How does a small binder hold on to a helix that mixes greasy surface with charge? The site on this target, an OmpA family protein from Cystobacterineae, sets nonpolar and aromatic side chains among acids and arginines. A partner must cover the first kind without stranding the second away from water. All structures and changes in binding here are computed, and none has been checked by measurement.

The target: MNRLLPALVLALSLAGCAARTRNTADTSSAATPPASPPSAQAPAPRAQEDSEADAQRQLAALETAPVHFTLDSSTLTPESQEALVRLAEALRQRPRARVQVSGHTCELGTTEYNLALGRRRAAVVEGYLVRLGVEPQRISTLSYGEERPLDDRESEDARARNRRAEFSFRLDS

The starting binder, 68 residues long: RPRELRPGFSEEDYEAFEELLDEARERAEAEGRDVRRGFQEAIAEIYFATGDFDLFDALTDVKQEMLQ

Here is the predicted structure of the unmutated complex.
Amino acid sequence: MNRLLPALVLALSLAGCAARTRNTADTSSAATPPASPPSAQAPAPRAQEDSEADAQRQLAALETAPVHFTLDSSTLTPESQEALVRLAEALRQRPRARVQVSGHTCELGTTEYNLALGRRRAAVVEGYLVRLGVEPQRISTLSYGEERPLDDRESEDARARNRRAEFSFRLDS
Amino acid sequence: RPRELRPGFSEEDYEAFEELLDEARERAEAEGRDVRRGFQEAIAEIYFATGDFDLFDALTDVKQEMLQ
């Protein structure tokens, strides 16, 4: 079996430490805006405006429900999977909606490790949404690591709240 | 209890991960630094050099086992 491990171990022991300082703003989702017409062009203008307001409220409610992780983990719990199913359904019903997934950690650990962990958490969430049918170009990811706590107390309750992935939605024109 | 291996990795791979992290521990101890942070530095270096999430996850598993 030709694994990368022997070469990887050797290369990493020689690499030193000058890796990128951090990838705090990995927001590389600058793909061409979708030009496809909305699939719901049949409604009357007033009914369409009410439907847009409902969509905005539903998306706003989803922004208040981040998914959580245990320490050093990027594994989605069953509760998080159920939440992502609902989020994916909301996105499929609104083809012009985009989501940004930001990964976060608690303060335990080094800054660069927590940046990497936050990136992994966001990537796991993105991968799950893609498996649920959300187009990859509608998802952007970034990591804040430990830099954006929801609760900056040094208690386990605060740390549990900080170990999360958050969602920010945007309706394209 | 037997170790649960992530898909795509063998027990030989995990043994190599342990050796890599043992070297990180030895470096941290020689420098009087915290071992947990030494592991984290090594794992982050590997991640930023490779971009490999599966490797990041497996190394994190081994780190957690070695810190217990």

The binder's second and third helices face a helical stretch of the target, E112 to A123, and the loop residues D72, G109 and T110. Every swap is made in the binder, on the running best.

## Step 1: Away from the site

Could D13->N + A49->I + L55->I give the binder a tighter hold? No, the predicted hold is looser. None of these positions had a steady contact. Now N13 grazes target A11 and L14, and I55 meets target L12, but the binder shifts and its D57 stops resting against target R120. Contacts far from the main site may be poor compensation.

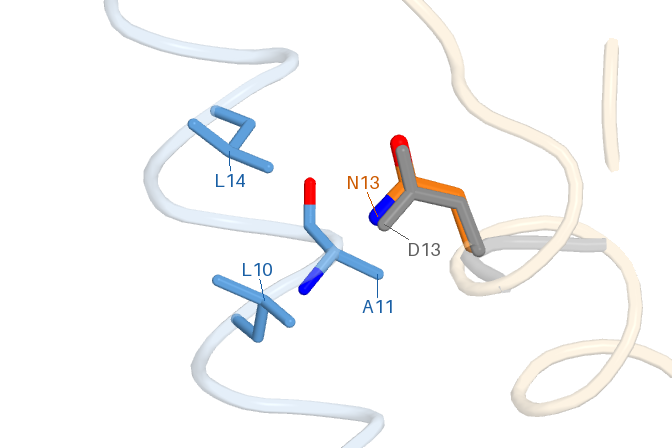
D13->N near target A11 and L14, with the old side chain gray, the new one orange and the target blue. Throughout, dashed lines are the polar contacts of just the one model drawn; a bond that most other predictions lack is treated as absent in the text.

## Step 2: The rings of helix 2

Does Y47->Q + F48->M + L55->I reduce binding? Yes, the prediction falls sharply, and the binder cannot be placed reliably. Its Y47 and F48 had covered target A116 from beside R119 and E112. Alanine's small side chain leaves room for broad rings, which flexible chains probably replace badly.

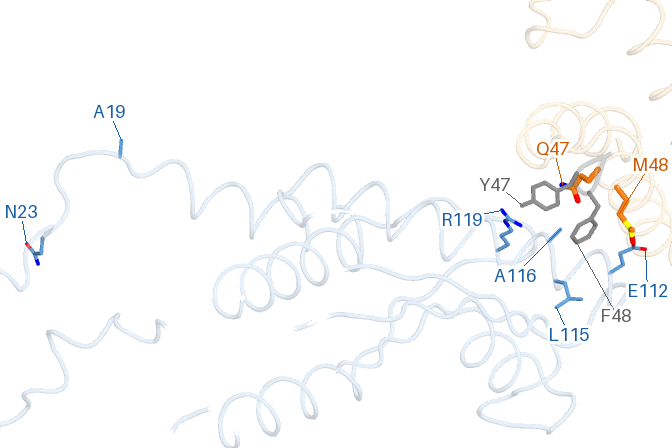
F48->M and Y47->Q with target E112, L115, A116 and R119.

## Step 3: Positions 13, 40 and 48

Is D13->E + Q40->F + F48->Y a stronger binder than the running best? No, it is predicted to be far weaker, with no trustworthy placement. Binder Q40 had hydrogen-bonded to the backbone of target T110, which phenylalanine's side chain cannot do. Y48 also adds a hydroxyl near target E112 and A116. Either could be responsible.

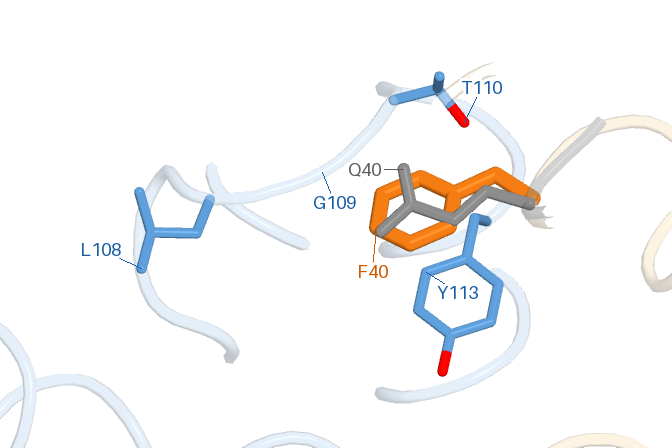
Q40->F overlaid on the earlier pose, with target G109, T110 and Y113.

## Step 4: A methyl, a hydroxyl and an acid

What should we expect from I46->V + Y47->F + D54->E? Binding likely improves, and this becomes the running best. F47 covers target A116 and R119 as tyrosine did, so the hydroxyl seems dispensable. Position 46 stays out of contact. E54, one carbon longer than aspartate, gains a salt bridge to target R120. That is a plausible cause, though the swaps come together.

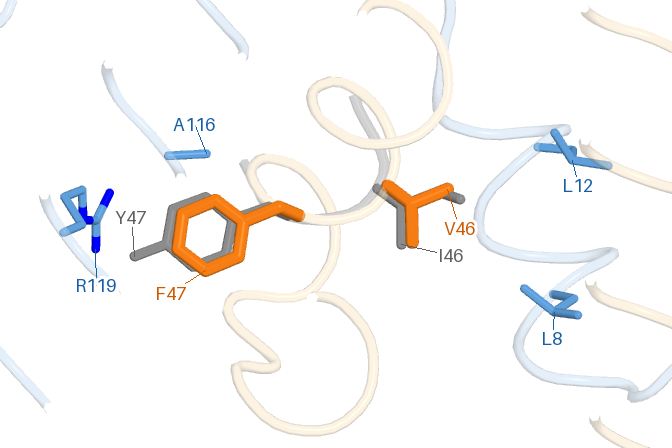
Y47->F and I46->V with target A116, R119, L8 and L12.

## Step 5: Positions 15, 37 and 43

Is E15->S + R37->K + I43->D worse at binding? Yes, far worse in the model. Position 15 makes no steady contact, and K37 meets target T110 as arginine did. But where I43 lay against target Y113, D43 hardly reaches it. Trading a greasy contact for a charge beside that ring is the likeliest cost.

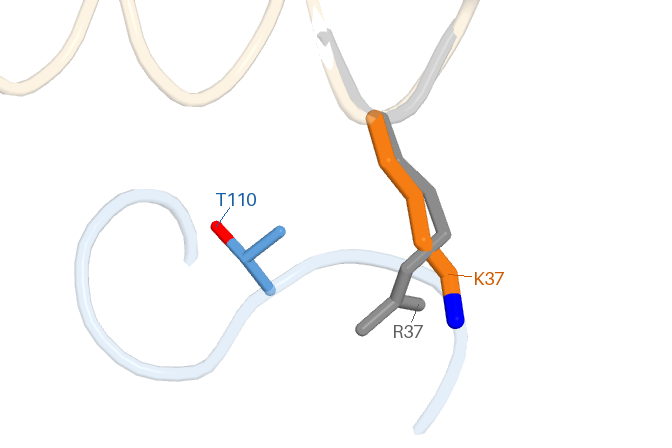
R37->K beside target T110, with the old binder overlaid on the new pose.

## Step 6: Positions 16, 56 and 57

Could A16->P + F56->I + D57->E tighten the hold? No, the predicted hold is much looser, and no dependable pose emerges. Binder F56 had spanned target Y113, A116, L117 and R120, a reach isoleucine probably lacks. Proline may also disrupt helix 1, and E57 lengthens an acid already paired with target R120.

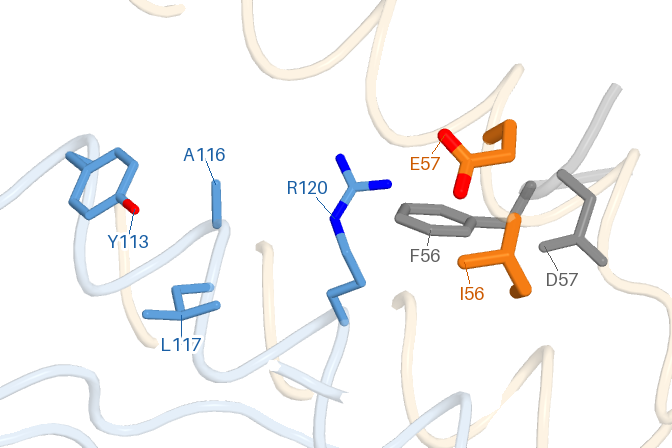
F56->I and D57->E with target Y113, A116, L117 and R120.

## Step 7: Two arginines and a tyrosine

Does E15->R + Q40->R + F53->Y reduce binding? Yes, the computed loss is large. R15 has no steady partner, and Y53 keeps phenylalanine's neighbors, target R119, R120 and A123. R40 gains a salt bridge to target D72 but gives up the hydrogen bond to T110. As the binder moves, its I43 leaves target Y113, and its E54 and D57 lose contacts with R120. One new ion pair apparently cannot repay all that.

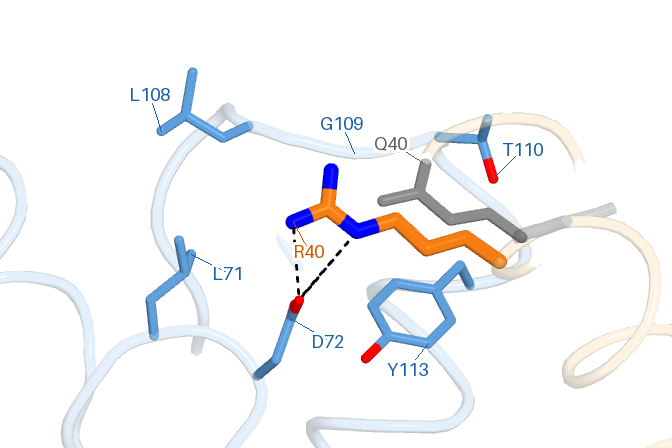
Q40->R with target D72, G109, T110 and Y113.

## Step 8: Positions 37, 60 and 63

Is R37->K + T60->N + K63->M a stronger binder? Yes, it is predicted to be stronger, and it becomes the running best. K63 had bonded to target D72 and Y113, while M63 simply rests against D72. However, N60 lies against Y113 and hydrogen-bonds to it, where threonine only brushed it.

Binder K37 now touches target G109 as well as T110, and binder Q64 bonds to the backbone of target L71. These gains seem to outweigh the lost salt bridge and lost packing by binder Q40 and D57.

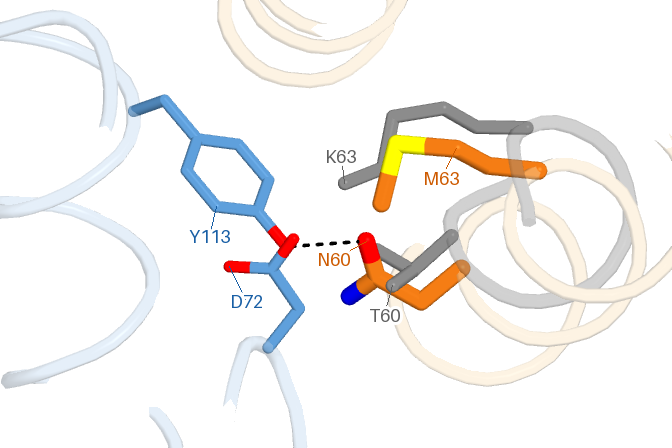
K63->M and T60->N with target D72 and Y113.

## Step 9: Positions 15, 16 and 45

What is the expected effect of E15->D + A16->Q + E45->A? Binding is likely comparable, so the running best stays. The binder shifts, but none of these positions steadily touches the target before or after, which probably explains the tolerance.

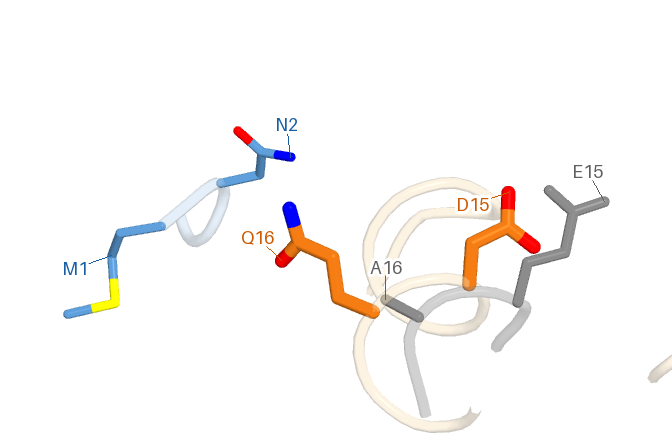
A16->Q and E15->D with target M1 and N2.

## Step 10: Three greasy side chains

Is E41->L + F47->I + N60->M worse at binding? Yes, the prediction is much worse. I47 loses the ring's contacts with target A116 and R119, and L41 no longer grazes T110. M60 abandons target Y113 for D72 and L117. Binder D57 finds target S74, but binder K37 and Q40 let go of T110, and F53 leaves A123. Greasiness alone seems no substitute for fit.

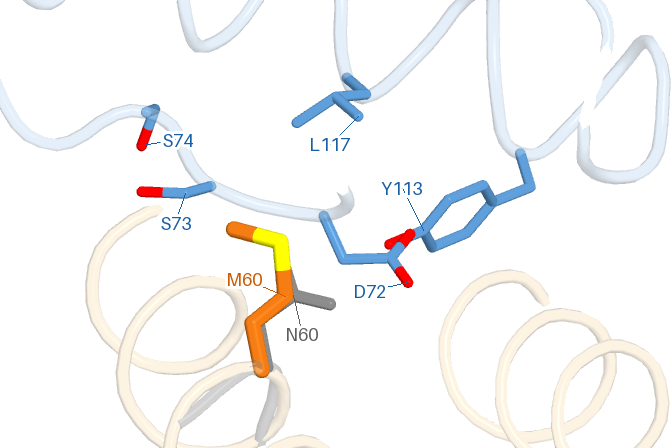
N60->M with target D72, Y113 and L117, with the old binder overlaid on the new pose.

## Step 11: Positions 47, 48 and 54

Could F47->K + F48->Y + E54->Q give a tighter hold? No, the model gives a far looser one and no credible pose. K47 puts a positive charge where a ring met target R119, and Q54 removes a negative partner of target R120. Both plausibly suit this basic patch poorly. Y48 again appears in a losing variant, but never alone.

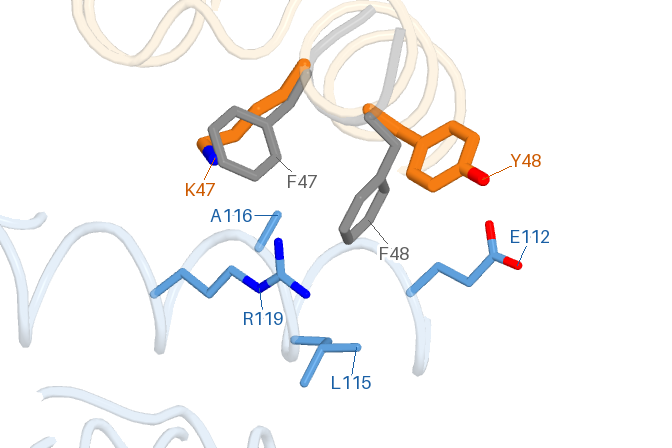
F48->Y and F47->K overlaid on the earlier pose, with target E112, L115, A116 and R119.

## Step 12: Positions 43, 56 and 57

Does I43->G + F56->H + D57->T reduce binding? Yes, it is predicted to drop steeply, and the binder's position is uncertain. Glycine removes a side chain that covered target Y113, histidine offers that same patch a smaller, more polar ring, and threonine cannot keep the salt bridge to target R120. Any of them could matter.

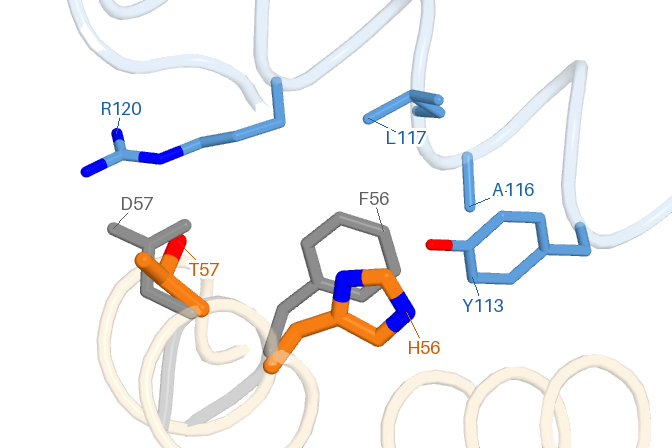
F56->H and D57->T overlaid on the earlier pose, with target Y113, A116, L117 and R120.

## Step 13: The end of helix 3

Is N60->T + M63->L + Q64->E a stronger binder? No, it is modelled as far weaker. T60 still touches target Y113 but lacks the hydrogen bond, and L63 loses target D72. E64 trades the bond to target L71 for a position close to D72, where like charges probably repel.

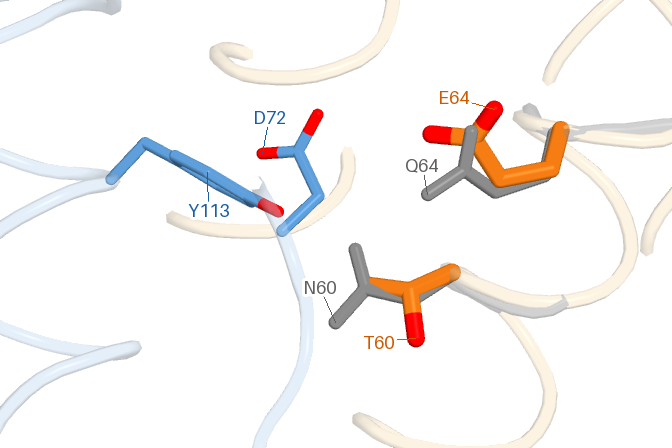
N60->T and Q64->E with target D72 and Y113, with the old binder overlaid on the new pose.

## Step 14: Three tryptophans

How should F48->W + F53->W + F56->W compare with the running best? Binding is likely impaired. W56 keeps the same partners, and W48 adds target R20, R119 and a bond to the backbone of E112, while binder R36 reaches target L71. Yet W53 loses target A123, and binder F47 loses R119. The larger rings may crowd their neighbors.

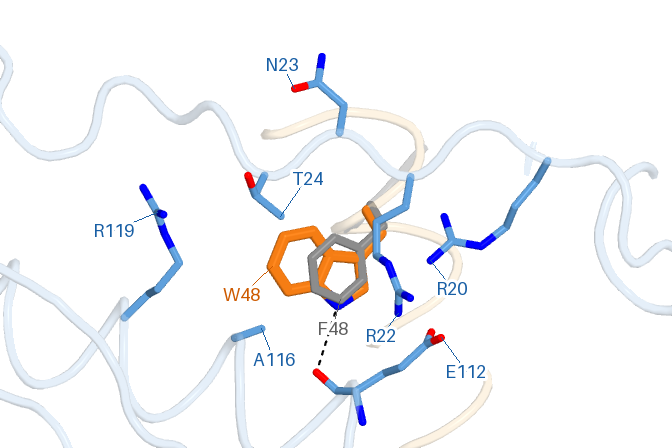
F48->W with target R20, E112, A116 and R119, with the old binder overlaid on the new pose.

## Step 15: Positions 36, 44 and 64

Is R36->T + A44->I + Q64->M worse at binding? Yes, by a wide predicted margin. T36 loses arginine's salt bridge to target D72, and M64 touches D72 instead of bonding to L71. I44 keeps alanine's partners, target E112 and Y113, but binder I43, F47 and F48 each lose a contact. Its bulk may wedge the helices apart.

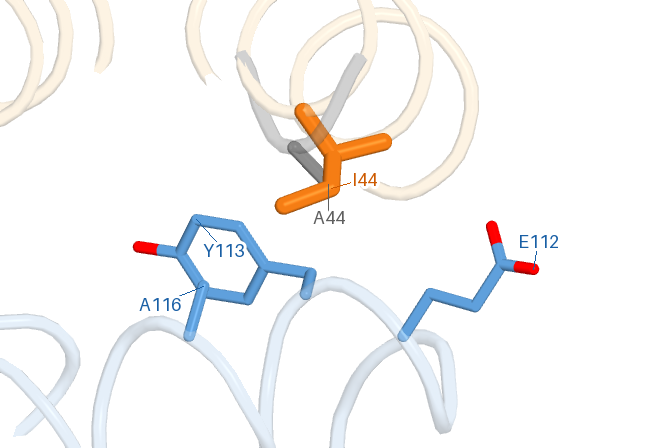
A44->I with target E112, Y113 and A116.

## Step 16: Charges near the loops

Could K37->E + Q40->K + Q64->R tighten the hold? No, the computed hold is far looser. E37 only skims target T110, and R64 loses the bond to target L71. K40 forms a salt bridge with target D72, but glutamine's hydrogen bonds to D72 and T110 go, as does binder R36's salt bridge. K40 may merely displace an existing partner.

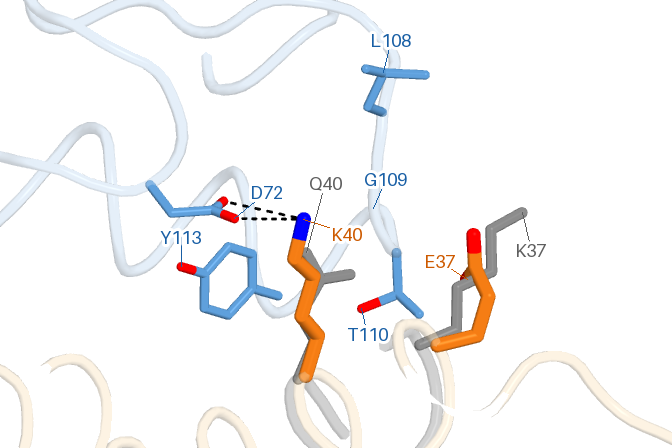
Q40->K and K37->E with target D72, G109, T110 and Y113.

## What does this target want?

The best design comes from step 8 and carries R37->K + I46->V + Y47->F + D54->E + T60->N + K63->M. It is predicted to bind far better than the start, with a confidently modelled interface.

Its sequence: RPRELRPGFSEEDYEAFEELLDEARERAEAEGRDVRKGFQEAIAEVFFATGDFELFDALNDVMQEMLQ

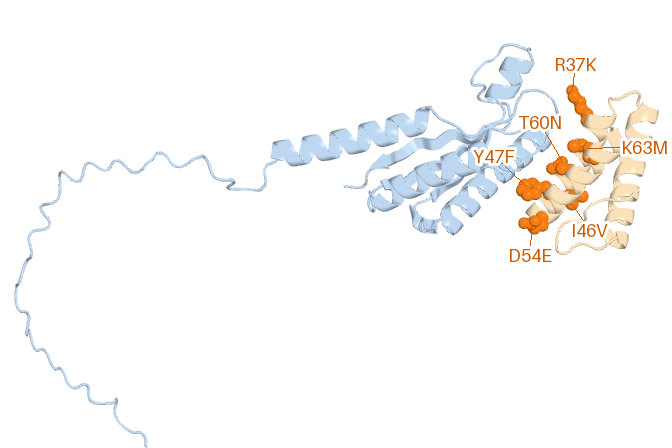
The final complex, with the target pale blue, the binder pale orange and the changed side chains as orange spheres.

Since swaps come in threes, each preference is an inference. The predictions favor phenylalanines at binder positions 47, 48, 53 and 56, covering the target helix around A116, with greasy I43 and small A44 against target Y113. They favor acids at binder 54 and 57 for target R120, and neutral amides at 40, 60 and 64 for hydrogen bonds to target T110, Y113 and L71. Binder R36 and M63 meet target D72, while K37 lies along G109 and T110.

The predictions disfavor replacing those rings with nonaromatic side chains or enlarging several at once, adding bulk at binder 44, and putting charge at 40, 43, 47 or 64. Above all, they discourage buying one salt bridge at the price of the surrounding fit.